# Designing a strand-paired minibinder for a Bacteroidota universal stress protein

The target is a universal stress protein from Bacteroidota; the sequence shown may be one domain of it.

Target sequence: MRRKILLPTDFSRNAWDAIAYAVDLFKNEACDFFILNVYDYTGFALDNINVPQAHNEYSKTVQEKSMKGLERILQQLSFRDEGSDHNYYTISKQDSLLSAIKEVVELKDIDLVIMGTKGDTDALNVSFGSNTVLIMEKIRNCPVMAIPPDTLYADPTEIVFPTSYKTHYKKRELGYLIDIAKLTNAPIRILHVETSKELNETQLNYKQLLEEYFADLEHSFHTLDKNDIGAAIELFVQSRNSGMIAFINKKHTFFGSIFSQPLVKELGTHSKIPVLALHDFRN

Starting binder, a 92-residue minibinder and the first template: EPFREITVIIIFPDGERLEIEIRMPPGITFEAEVEQRINGYRIEVEVRLETEDGRRLIRIEVTIRDEDGRELVRRVVVVPADEPARVEVEVP

The predicted pose of the binder on its target:
């Protein structure tokens, strides 16, 4: 079974870090890697729409940069990725980033998106950029992994899975968490963040279900008594030197939902380690 | 080892030209897709590797669409994988 991995790039160092991370994570797996560069003329093209020759020269320049950037990435991969069962596909598209990713995920039947982060302050305070958070929120048919700047691949020491035990998870929604735990031999640390409250019967049933799903994997259950889920996760990760966070991105924003802040935004703005956003596959 | 070069030239009704150059590094298997919007057209170039009876071939497909998405031109060229290729396409 060949994995189909989408690797968006803006040719930054962070984007390269994400590509290298993906290739190393799956070095022993049969993979098709789709390296995507999306370019948009909006700022320059709008100013020059009344001067067709300037617009055409700008368009040619941006397209040439896209092709040369993809060429450089392929050349780097040819030196780095010897002996692996990996195929590479390059895609150069004039589009918005979200629209291009949605289209490629559907048309190429992508299993997983792995991308770096870019933010308004990523040069000064490293966190996931607003585009990466948007992709993690809006891509609903494919897991998305975000790689912070300056991340070098190493097998994660453990994978942290935060949960409230208030939601029933199907095993297939945890597919890439289970797969990565197997590939890396990383234990799964199921982390519940709650203030001084015993689990009710429904939560105990969902905890038991997770134990069944992870039965063939090294795993353990943990509880932290804190008010701030983002701070609790950060404390847990730092104290244990955890290598990855995986979570289900739930849309519980109506019908009595009390979620003040989505976990994807908390992790997307603050995580210093890779984050895997799994989706609750809608029927 | 030299790069494999594929050049696609689009000639617009006013005589203006767009050159799309795809360079394929040696030593890895890859395919390429390019999509660009210019002069009110959508230009799509696909480069695919094919194997036919043990021979390595490159299939180059150029599709040009108008602003409404209507296909104006579709050109397919199949060439040996070890040769440079040049494809010219006129927009009607």
């Amino acid at each position: 079974m060949r994995r189909k991995i989408l690797l968006p790039t803006d040719f930054s160092r962070n984007a390269w870090d994400a590509i290298a991370y993906a290739v190393d994570l799956f070095k022993n797996e049969a993979c098709d890697f789709f390296i995507l560069n999306v370019y948009d003329y909006t700022g320059f093209a709008l100013d020059n729409i009344n001067v067709p020759q300037a617009h055409n020269e700008y368009s040619k320049t941006v397209q040439e940069k896209s092709m040369k950037g993809l060429e450089r990435i392929l050349q780097q991969l040819s030196f780095r990725d010897e002996g692996s069962d990996h195929n590479y596909y390059t895609i150069s598209k004039q589009d918005s980033l979200l629209s291009a990713i949605k289209e490629v995920v559907e048309l190429k039947d992508i299993d997983l998106v792995i991308m770096g982060t870019k933010g308004d302050t990523d040069a000064l305070n490293v966190s996931f950029g607003s585009n990466t958070v948007l992709i993690m929120e809006k891509i609903r048919n494919c897991p998305v992994m975000a790689i912070p700047p300056d991340t070098l691949y190493a097998d994660p020491t453990e994978i942290v899975f935060p949960t409230s035990y208030k939601t029933h998870y199907k095993k297939r929604e945890l597919g890439y968490l289970i797969d990565i735990a197997k590939l890396t031999n990383a234990p799964i640390r199921i982390l519940h963040v709650e203030t001084s409250k015993e689990l009710n019967e429904t939560q105990l049933n969902y905890k038991q279900l997770l134990e069944e799903y992870f039965a063939d994997l090294e795993h353990s259950f943990h509880t932290l008594d804190k008010n701030d889920i983002g701070a609790a996760i950060e404390l847990f990760v730092q104290s244990r030197n955890s290598g990855m966070i995986a979570f289900i991105n739930k849309k519980h924003t109506f019908f009595g939902s009390i979620f003040s802040q989505p976990l994807v935004k908390e992790l997307g703005t603050h995580s210093k380690i890779p984050v895997l956003a799994l989706h609750d596959f809608r029927n | 080892e030299p790069f494999r070069e594929i050049t696609v030239i689009i000639i617009f009704p006013d005589g203006e030209r767009l050159e799309i150059e795809i360079r394929m590094p040696p030593g890895i298997t890859f395919e390429a897709e390019v999509e660009q919007r210019i002069n009110g057209y959508r230009i799509e170039v696909e480069v695919r590797l094919e194997t036919e009876d043990g021979r390595r071939l490159i299939r180059i497909e150029v599709t040009i669409r108008d602003e409404d998405g209507r296909e104006l031109v579709r050109r397919v060229v199949v060439v040996p994988a070890d040769e440079p290729a040049r494809v010219e396409v006129e927009v009607p």

All structures and binding effects described here were computed, and none has been measured.

## The loop at position 30 and its neighboring strands

Trial 1. Problem: How does the template respond to F30L/Q36F, one substitution in the loop before strand 3 and one within that strand?

Solution: Predicted binding is much weaker, so the template stays as it was. In the template, binder F30 packs against target L74 and Y88, while the Q36 side chain hydrogen-bonds to the backbone of S59 and rests on Q63. The modelled complex is too uncertain to show what replaces these contacts. Leucine is smaller than phenylalanine and brings no polar group in exchange, which may hurt at position 30, but the two substitutions cannot be separated.

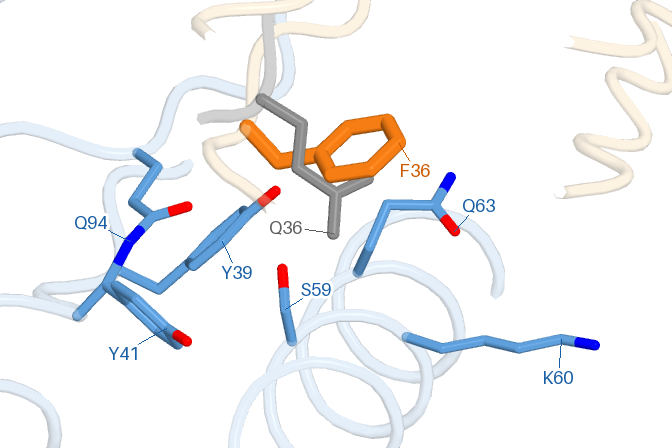
Binder Q36F, with the old side chain in gray, the new one in orange and target residues including S59, K60 and Q63 in blue. The close-ups each come from a single predicted structure, whose polar contacts are dashed; the discussion ignores those that don't recur across predictions.

Trial 2. Problem: What does R17L/R42N/R48P do, with one change in strand 2 and two in strand 4?

Solution: This triple substitution is predicted to weaken binding greatly, and it is not kept. R17 offers a backbone hydrogen bond to target K60, R42 sits near the like-charged K93, and R48 has no lasting contact. The new placement is unreliable, so the fate of these contacts is unknown. Proline fits poorly inside a strand, so R48P may disturb the binder's own fold, though no trial tests it alone.

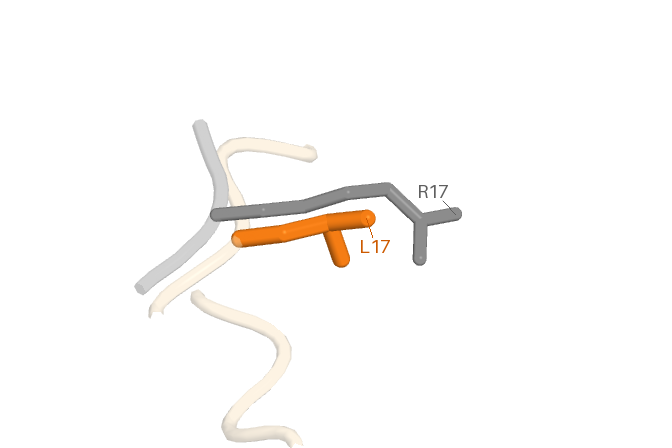
Binder R17L, with no target residue close enough to be drawn.

Trial 3. Problem: Can the loop and the start of strand 3 take F30Y/E31N?

Solution: Predicted binding is reduced, and the template does not change. Y30 still packs on target L74 but loses Y88. N31 keeps everything listed for E31: backbone pairing with Y88 and T90, and packing on Y89. The lost Y88 contact is the visible difference, though it may not be the whole cause; N31 also gives up a negative charge.

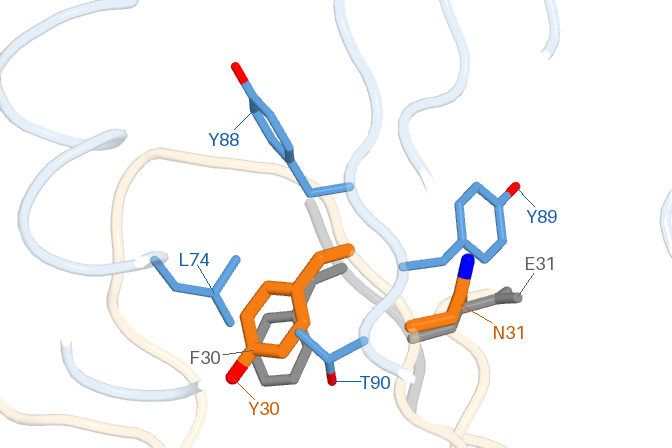
Binder F30Y and E31N beside target L74, Y88, Y89 and T90.

Trial 4. Problem: What follows from F3E/F30L, which alters a loop near the binder's start and the loop before strand 3?

Solution: The predicted effect is strongly negative, and both substitutions are dropped. F3 packs on target E71 and Q75, and F30 on L74 and Y88. No trustworthy new contacts can be read from the model. Glutamate at position 3 would bring a negative charge toward the negative E71, a likely source of repulsion, but F30L came with it and either could contribute.

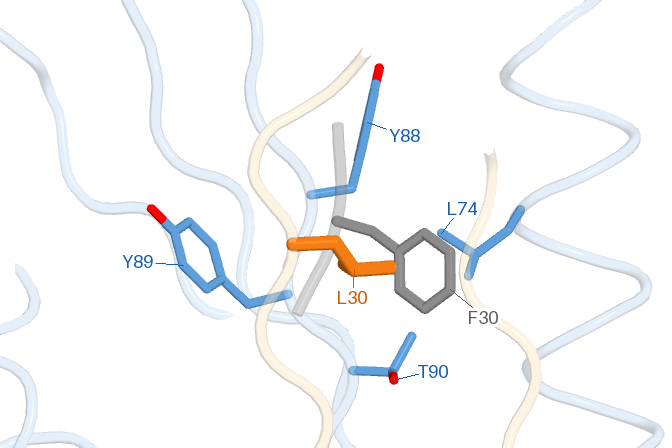
Binder F30L laid onto the earlier design's pose, near target L74, Y88, Y89 and T90.

## Strand 3 and the approach to it

Trial 5. Problem: What is the effect of E35H/Q36L, two adjacent substitutions in strand 3?

Solution: Predicted binding is improved, and both substitutions enter the template. H35 keeps the backbone pairing with target S92 and Q94 and the packing on K93. It gives up a salt bridge with K93 and a backbone hydrogen bond to Y39, but also E35's unfavorable closeness to E103. L36 loses the hydrogen bond to S59, keeps Q63 and gains packing on Y39. Nearby, the R37 side chain loses its bond to the Q94 backbone. Relief of the repulsion at E103 may help, although the pair was tested together.

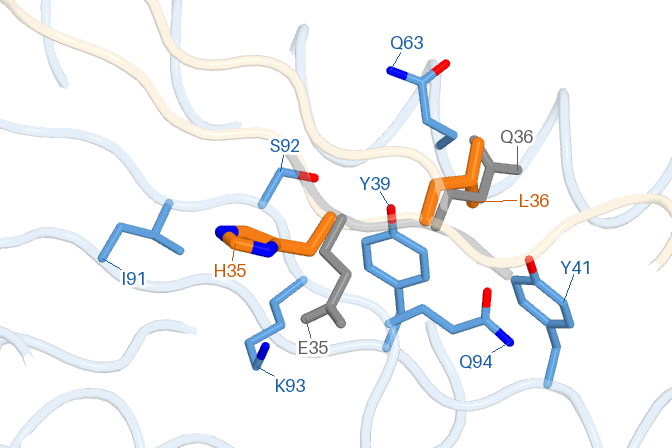
Binder E35H and Q36L facing target residues including Y39, Q63, S92, K93 and Q94.

Trial 6. Problem: How does the new template take E21K/F30K/A32S, spread over strand 2, the loop and strand 3?

Solution: This combination is predicted to strengthen binding, and all three substitutions are carried forward. K21 gains a backbone hydrogen bond to target Q63 and packs on E64, where E21 had only a slight contact with M67. At position 30, packing moves from L74 and T90 to N87 and Y89, with backbone pairing to Y88. S32 hydrogen-bonds to T90, which A32 only grazed. Elsewhere, E19 gains a salt bridge with K60, while E16 loses one and R17 loses its backbone bond to the same residue. Serine's polar side chain at T90 is a plausible contributor, but the gain belongs to the set.

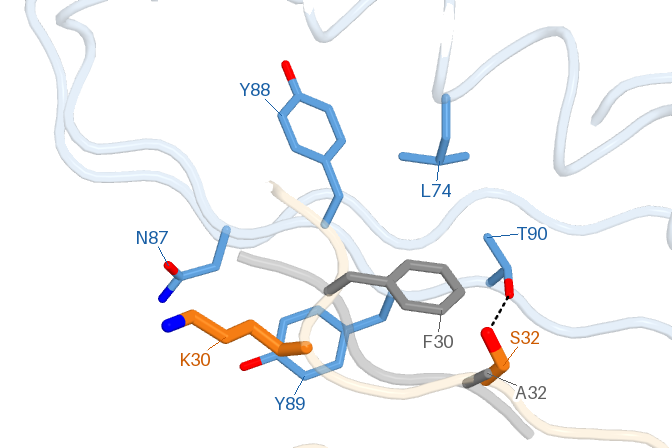
Binder F30K and A32S near target L74, N87, Y88, Y89 and T90.

Trial 7. Problem: What changes with P25T/T29V, both in the loop between strands 2 and 3?

Solution: Predicted binding is stronger again, and the template now includes both. T25 loses P25's packing on target E71 and L74. V29 packs on L74 and Y89, where T29 made only light contact with L74 and Y88. I28 gives up L77 and Y88, and R23 comes near the like-charged K68. Valine is more hydrophobic than threonine, which probably suits L74; whether P25T helps by itself is unknown.

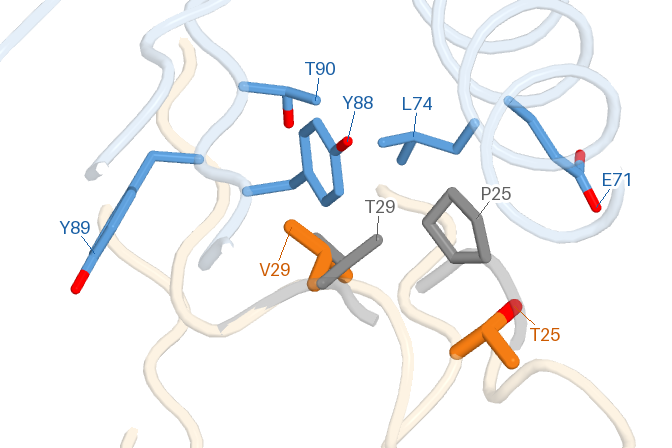
Binder P25T and T29V near target residues including E71, L74 and Y89.

Trial 8. Problem: What happens with K21P/K30L/S32A, which revisits three positions across strand 2, the loop and strand 3?

Solution: Predicted binding is much weaker, and the template is retained. P21 and L30 keep the contacts listed for the lysines they replace. A32 loses the hydrogen bond to target T90, because alanine has no polar side chain. Farther along, E16 no longer packs on Q53, nor L18 on N56. The missing T90 bond may contribute, but these contact changes look small beside the size of the drop.

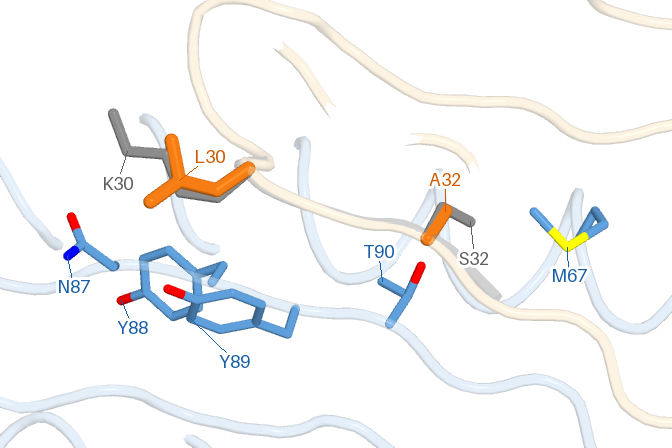
Binder K30L and S32A near target residues including N87, Y88, Y89 and T90.

## Strand 3 along the target's edge, with strand 2 alongside

Trial 9. Problem: Does the interface accept I22L/E33A/L36W, one substitution in strand 2 and two in strand 3?

Solution: The combination is expected to reduce affinity sharply, and the template is unchanged. L22 still packs on target M67. A33 keeps its backbone pairing with T90 and S92 and its packing on I91, but loses the salt bridge with K108. W36 leaves Y39 for S59, K60 and Q63, and hydrogen-bonds to S59. Tryptophan is far larger than leucine, so its bulk may force a poorer fit despite the added contacts, though the other two substitutions could share the blame.

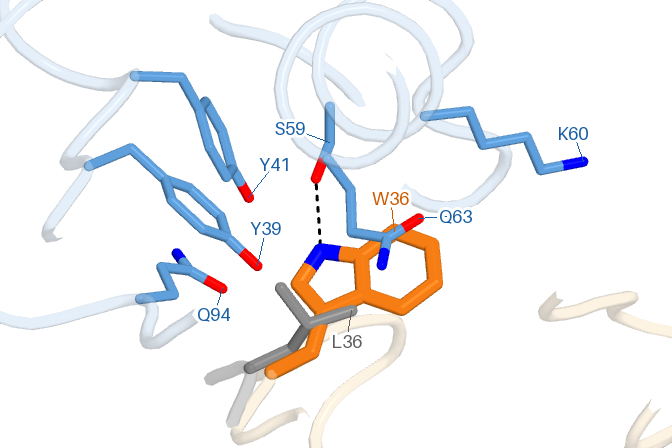
Binder L36W near target residues including Y39, S59, K60 and Q63.

Trial 10. Problem: What is the result of E31I/V34L in strand 3?

Solution: Predicted binding falls a long way, so neither substitution is kept. I31 holds the same packing on target Y89 and backbone pairing with T90. L34 keeps Q63 and adds S92. In strand 2, E16 trades Q53 for a hydrogen bond to N56, while R17 and L18 lose their N56 contacts. These shifts do not explain so large a loss.

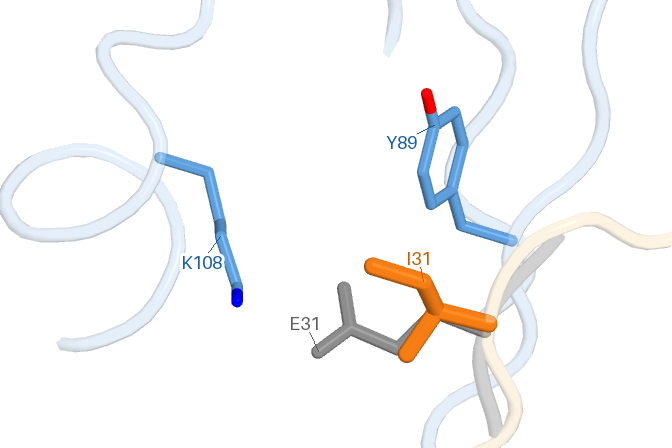
Binder E31I with target Y89 and K108.

Trial 11. Problem: How much depends on K21 in strand 2 and N39 in the loop after strand 3, as tested by K21L/N39T?

Solution: Predicted binding is about the same, and the template stays. L21 preserves the backbone hydrogen bond to target Q63 and the packing on E64. T39 loses N39's hydrogen bond to N56, and R17 and L18 also lose contact with N56. The likely reading is that neither the charge at 21 nor the bond from 39 is essential, unless one change offsets the other.

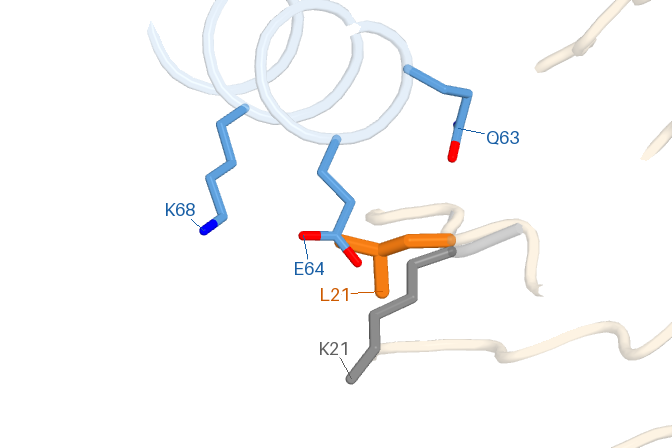
Binder K21L near target Q63, E64 and K68.

Trial 12. Problem: What does R23K/E33L do to strands 2 and 3?

Solution: Predicted binding is weaker, and the template is not updated. K23 keeps the packing and salt bridge with target E71 but no longer reaches K68. L33 retains the backbone pairing with T90 and S92 and the packing on I91, while losing the salt bridge with K108. An uncharged leucine cannot replace that attraction, which may account for part of the loss; R23K remains a possible cause too.

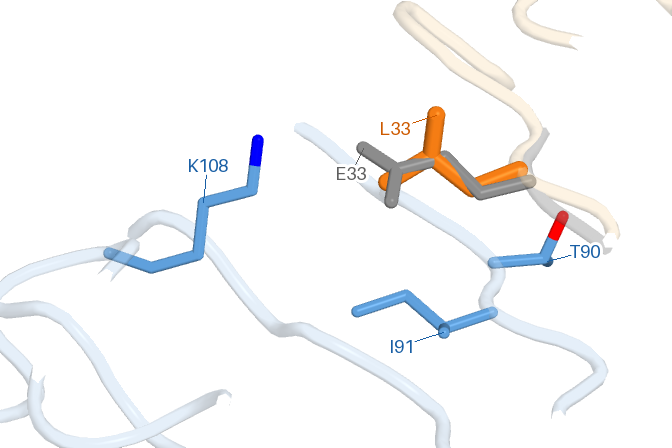
Binder E33L near target T90, I91 and K108.

Trial 13. Problem: How does the design respond to K30D/E33G, in the loop and strand 3?

Solution: This pair is predicted to weaken binding severely, leaving the template as it was. K30 had packed on target N87 and Y89 and paired with the Y88 backbone; E33 had bridged to K108. The model no longer places the binder reliably, so replacement contacts cannot be judged. Glycine has no side chain to meet K108 and is very flexible, a poor match for a strand, but the charge reversal at 30 arrived with it.

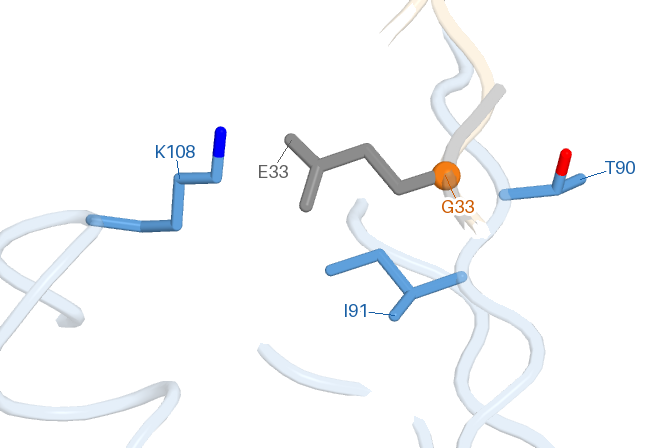
Binder E33G near target T90, I91 and K108.

## The loop and both strands revisited

Trial 14. Problem: What comes of I28L/V29S/H35E, two loop substitutions and one in strand 3?

Solution: Predicted binding is reduced, and the template holds. L28 keeps target L74 but swaps S78 for Q75. S29 keeps L74 and loses Y89. E35 regains a salt bridge with K93, yet its negative charge again lies near E103. That repulsion may outweigh the bridge, but the loop substitutions could also be responsible.

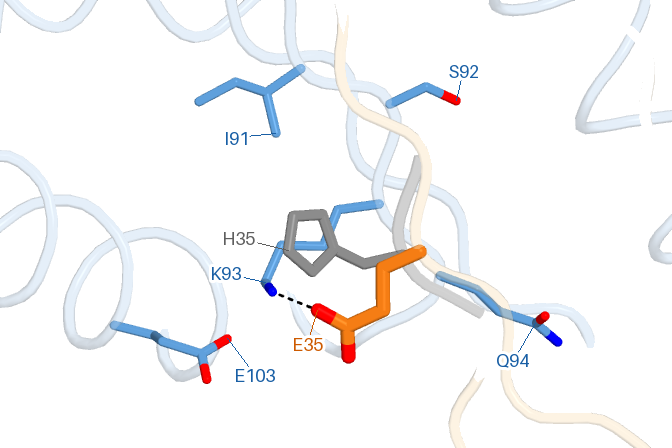
Binder H35E near target residues including S92, K93, Q94 and E103.

Trial 15. Problem: Can methionine stand in at two hydrophobic positions, F12M/L18M, in strands 1 and 2?

Solution: Predicted binding is essentially unchanged, and the template is kept. M12 loses a faint contact with target N56, while M18 packs on N56 just as L18 does. Methionine is hydrophobic and close to leucine in size, which probably explains the tolerance at 18.

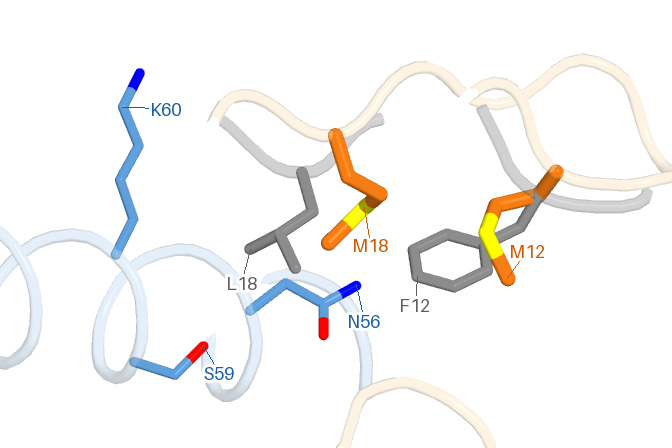
Binder F12M and L18M near target N56, S59 and K60.

Trial 16. Problem: What is the effect of R17Y/I22T/H35I across strands 2 and 3?

Solution: No clear change in predicted binding appears, and the template remains. Y17 keeps the backbone hydrogen bond to target N56, T22 still packs on M67, and I35 keeps its pairing with S92 and Q94 and its packing on K93. Backbone bonds do not require a particular side chain, which may be why 17 and 35 tolerate these swaps.

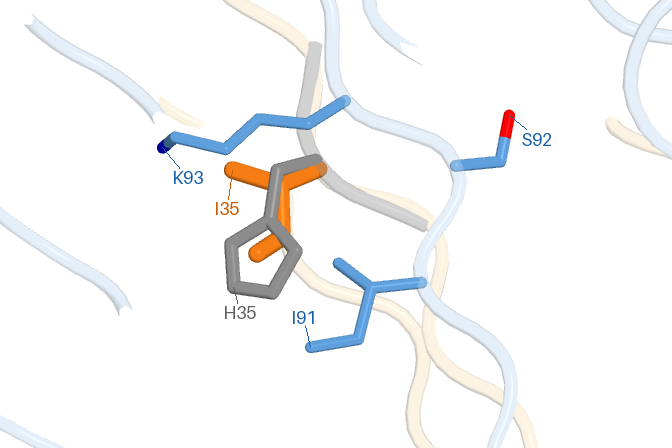
Binder H35I near target I91, S92 and K93.

Trial 17. Problem: How does strand 3 take S32R/E33I?

Solution: Predicted binding stays about level, so the template is not replaced. R32 keeps the hydrogen bond to target T90 and adds one to the backbone of M67. I33 keeps the pairing with T90 and S92 and the packing on I91 but loses the K108 salt bridge. The new bond from arginine may offset that loss; otherwise the bridge matters less than it seems.

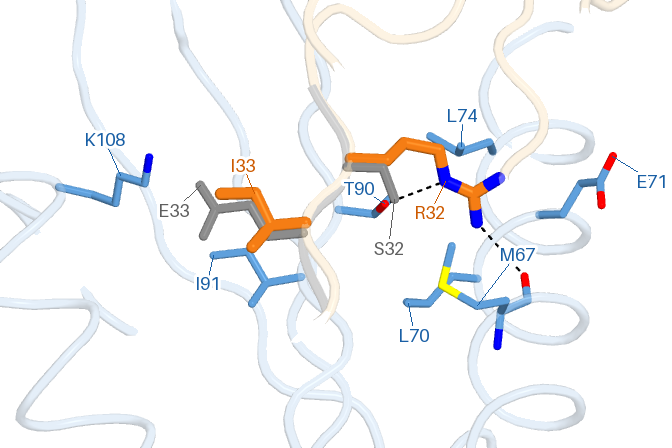
Binder S32R and E33I near target residues including M67, T90, I91 and K108.

## The overall best design

The best design is the template set in trial 7. It carries E21K, P25T, T29V, F30K, A32S, E35H and Q36L, and is predicted to bind much more strongly than the start.

Final binder sequence: EPFREITVIIIFPDGERLEIKIRMTPGIVKESEVHLRINGYRIEVEVRLETEDGRRLIRIEVTIRDEDGRELVRRVVVVPADEPARVEVEVP

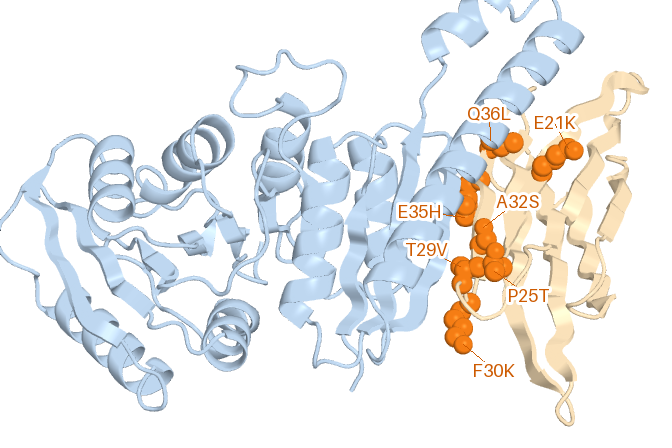
The whole final complex, with the target in pale blue, the binder in pale orange and the side chains that differ from the start as orange spheres.

## What this target wants from a binder

The predictions favor a binder whose strand 3 pairs, backbone to backbone, with the target strand around Y88 to Q94. Side chains then tune that pairing. Position 30 does best with lysine; leucine, tyrosine and aspartate all appear only in weaker combinations. Position 32 favors a side chain that can hydrogen-bond to T90, with serine and arginine both acceptable. Glutamate is the safer choice at 31, and also at 33, where it meets K108, although isoleucine at 33 is tolerated alongside R32.

At 35, histidine or isoleucine looks preferable to glutamate, which lies near E103. Leucine suits 36 beside Y39, while the bulkier phenylalanine and tryptophan occur only in losing sets. In the loop, a hydrophobic valine at 29 suits L74 and Y89.

Strand 2 is more forgiving. Positions 17, 18, 21 and 22 each accept at least one swap, and a positive charge at 23 suits E71, with arginine the safer choice. The predictions advise against proline within strands, glycine at 33 and new negative charge near E71 or E103. Because most substitutions were tested in groups, these are preferences to test one at a time.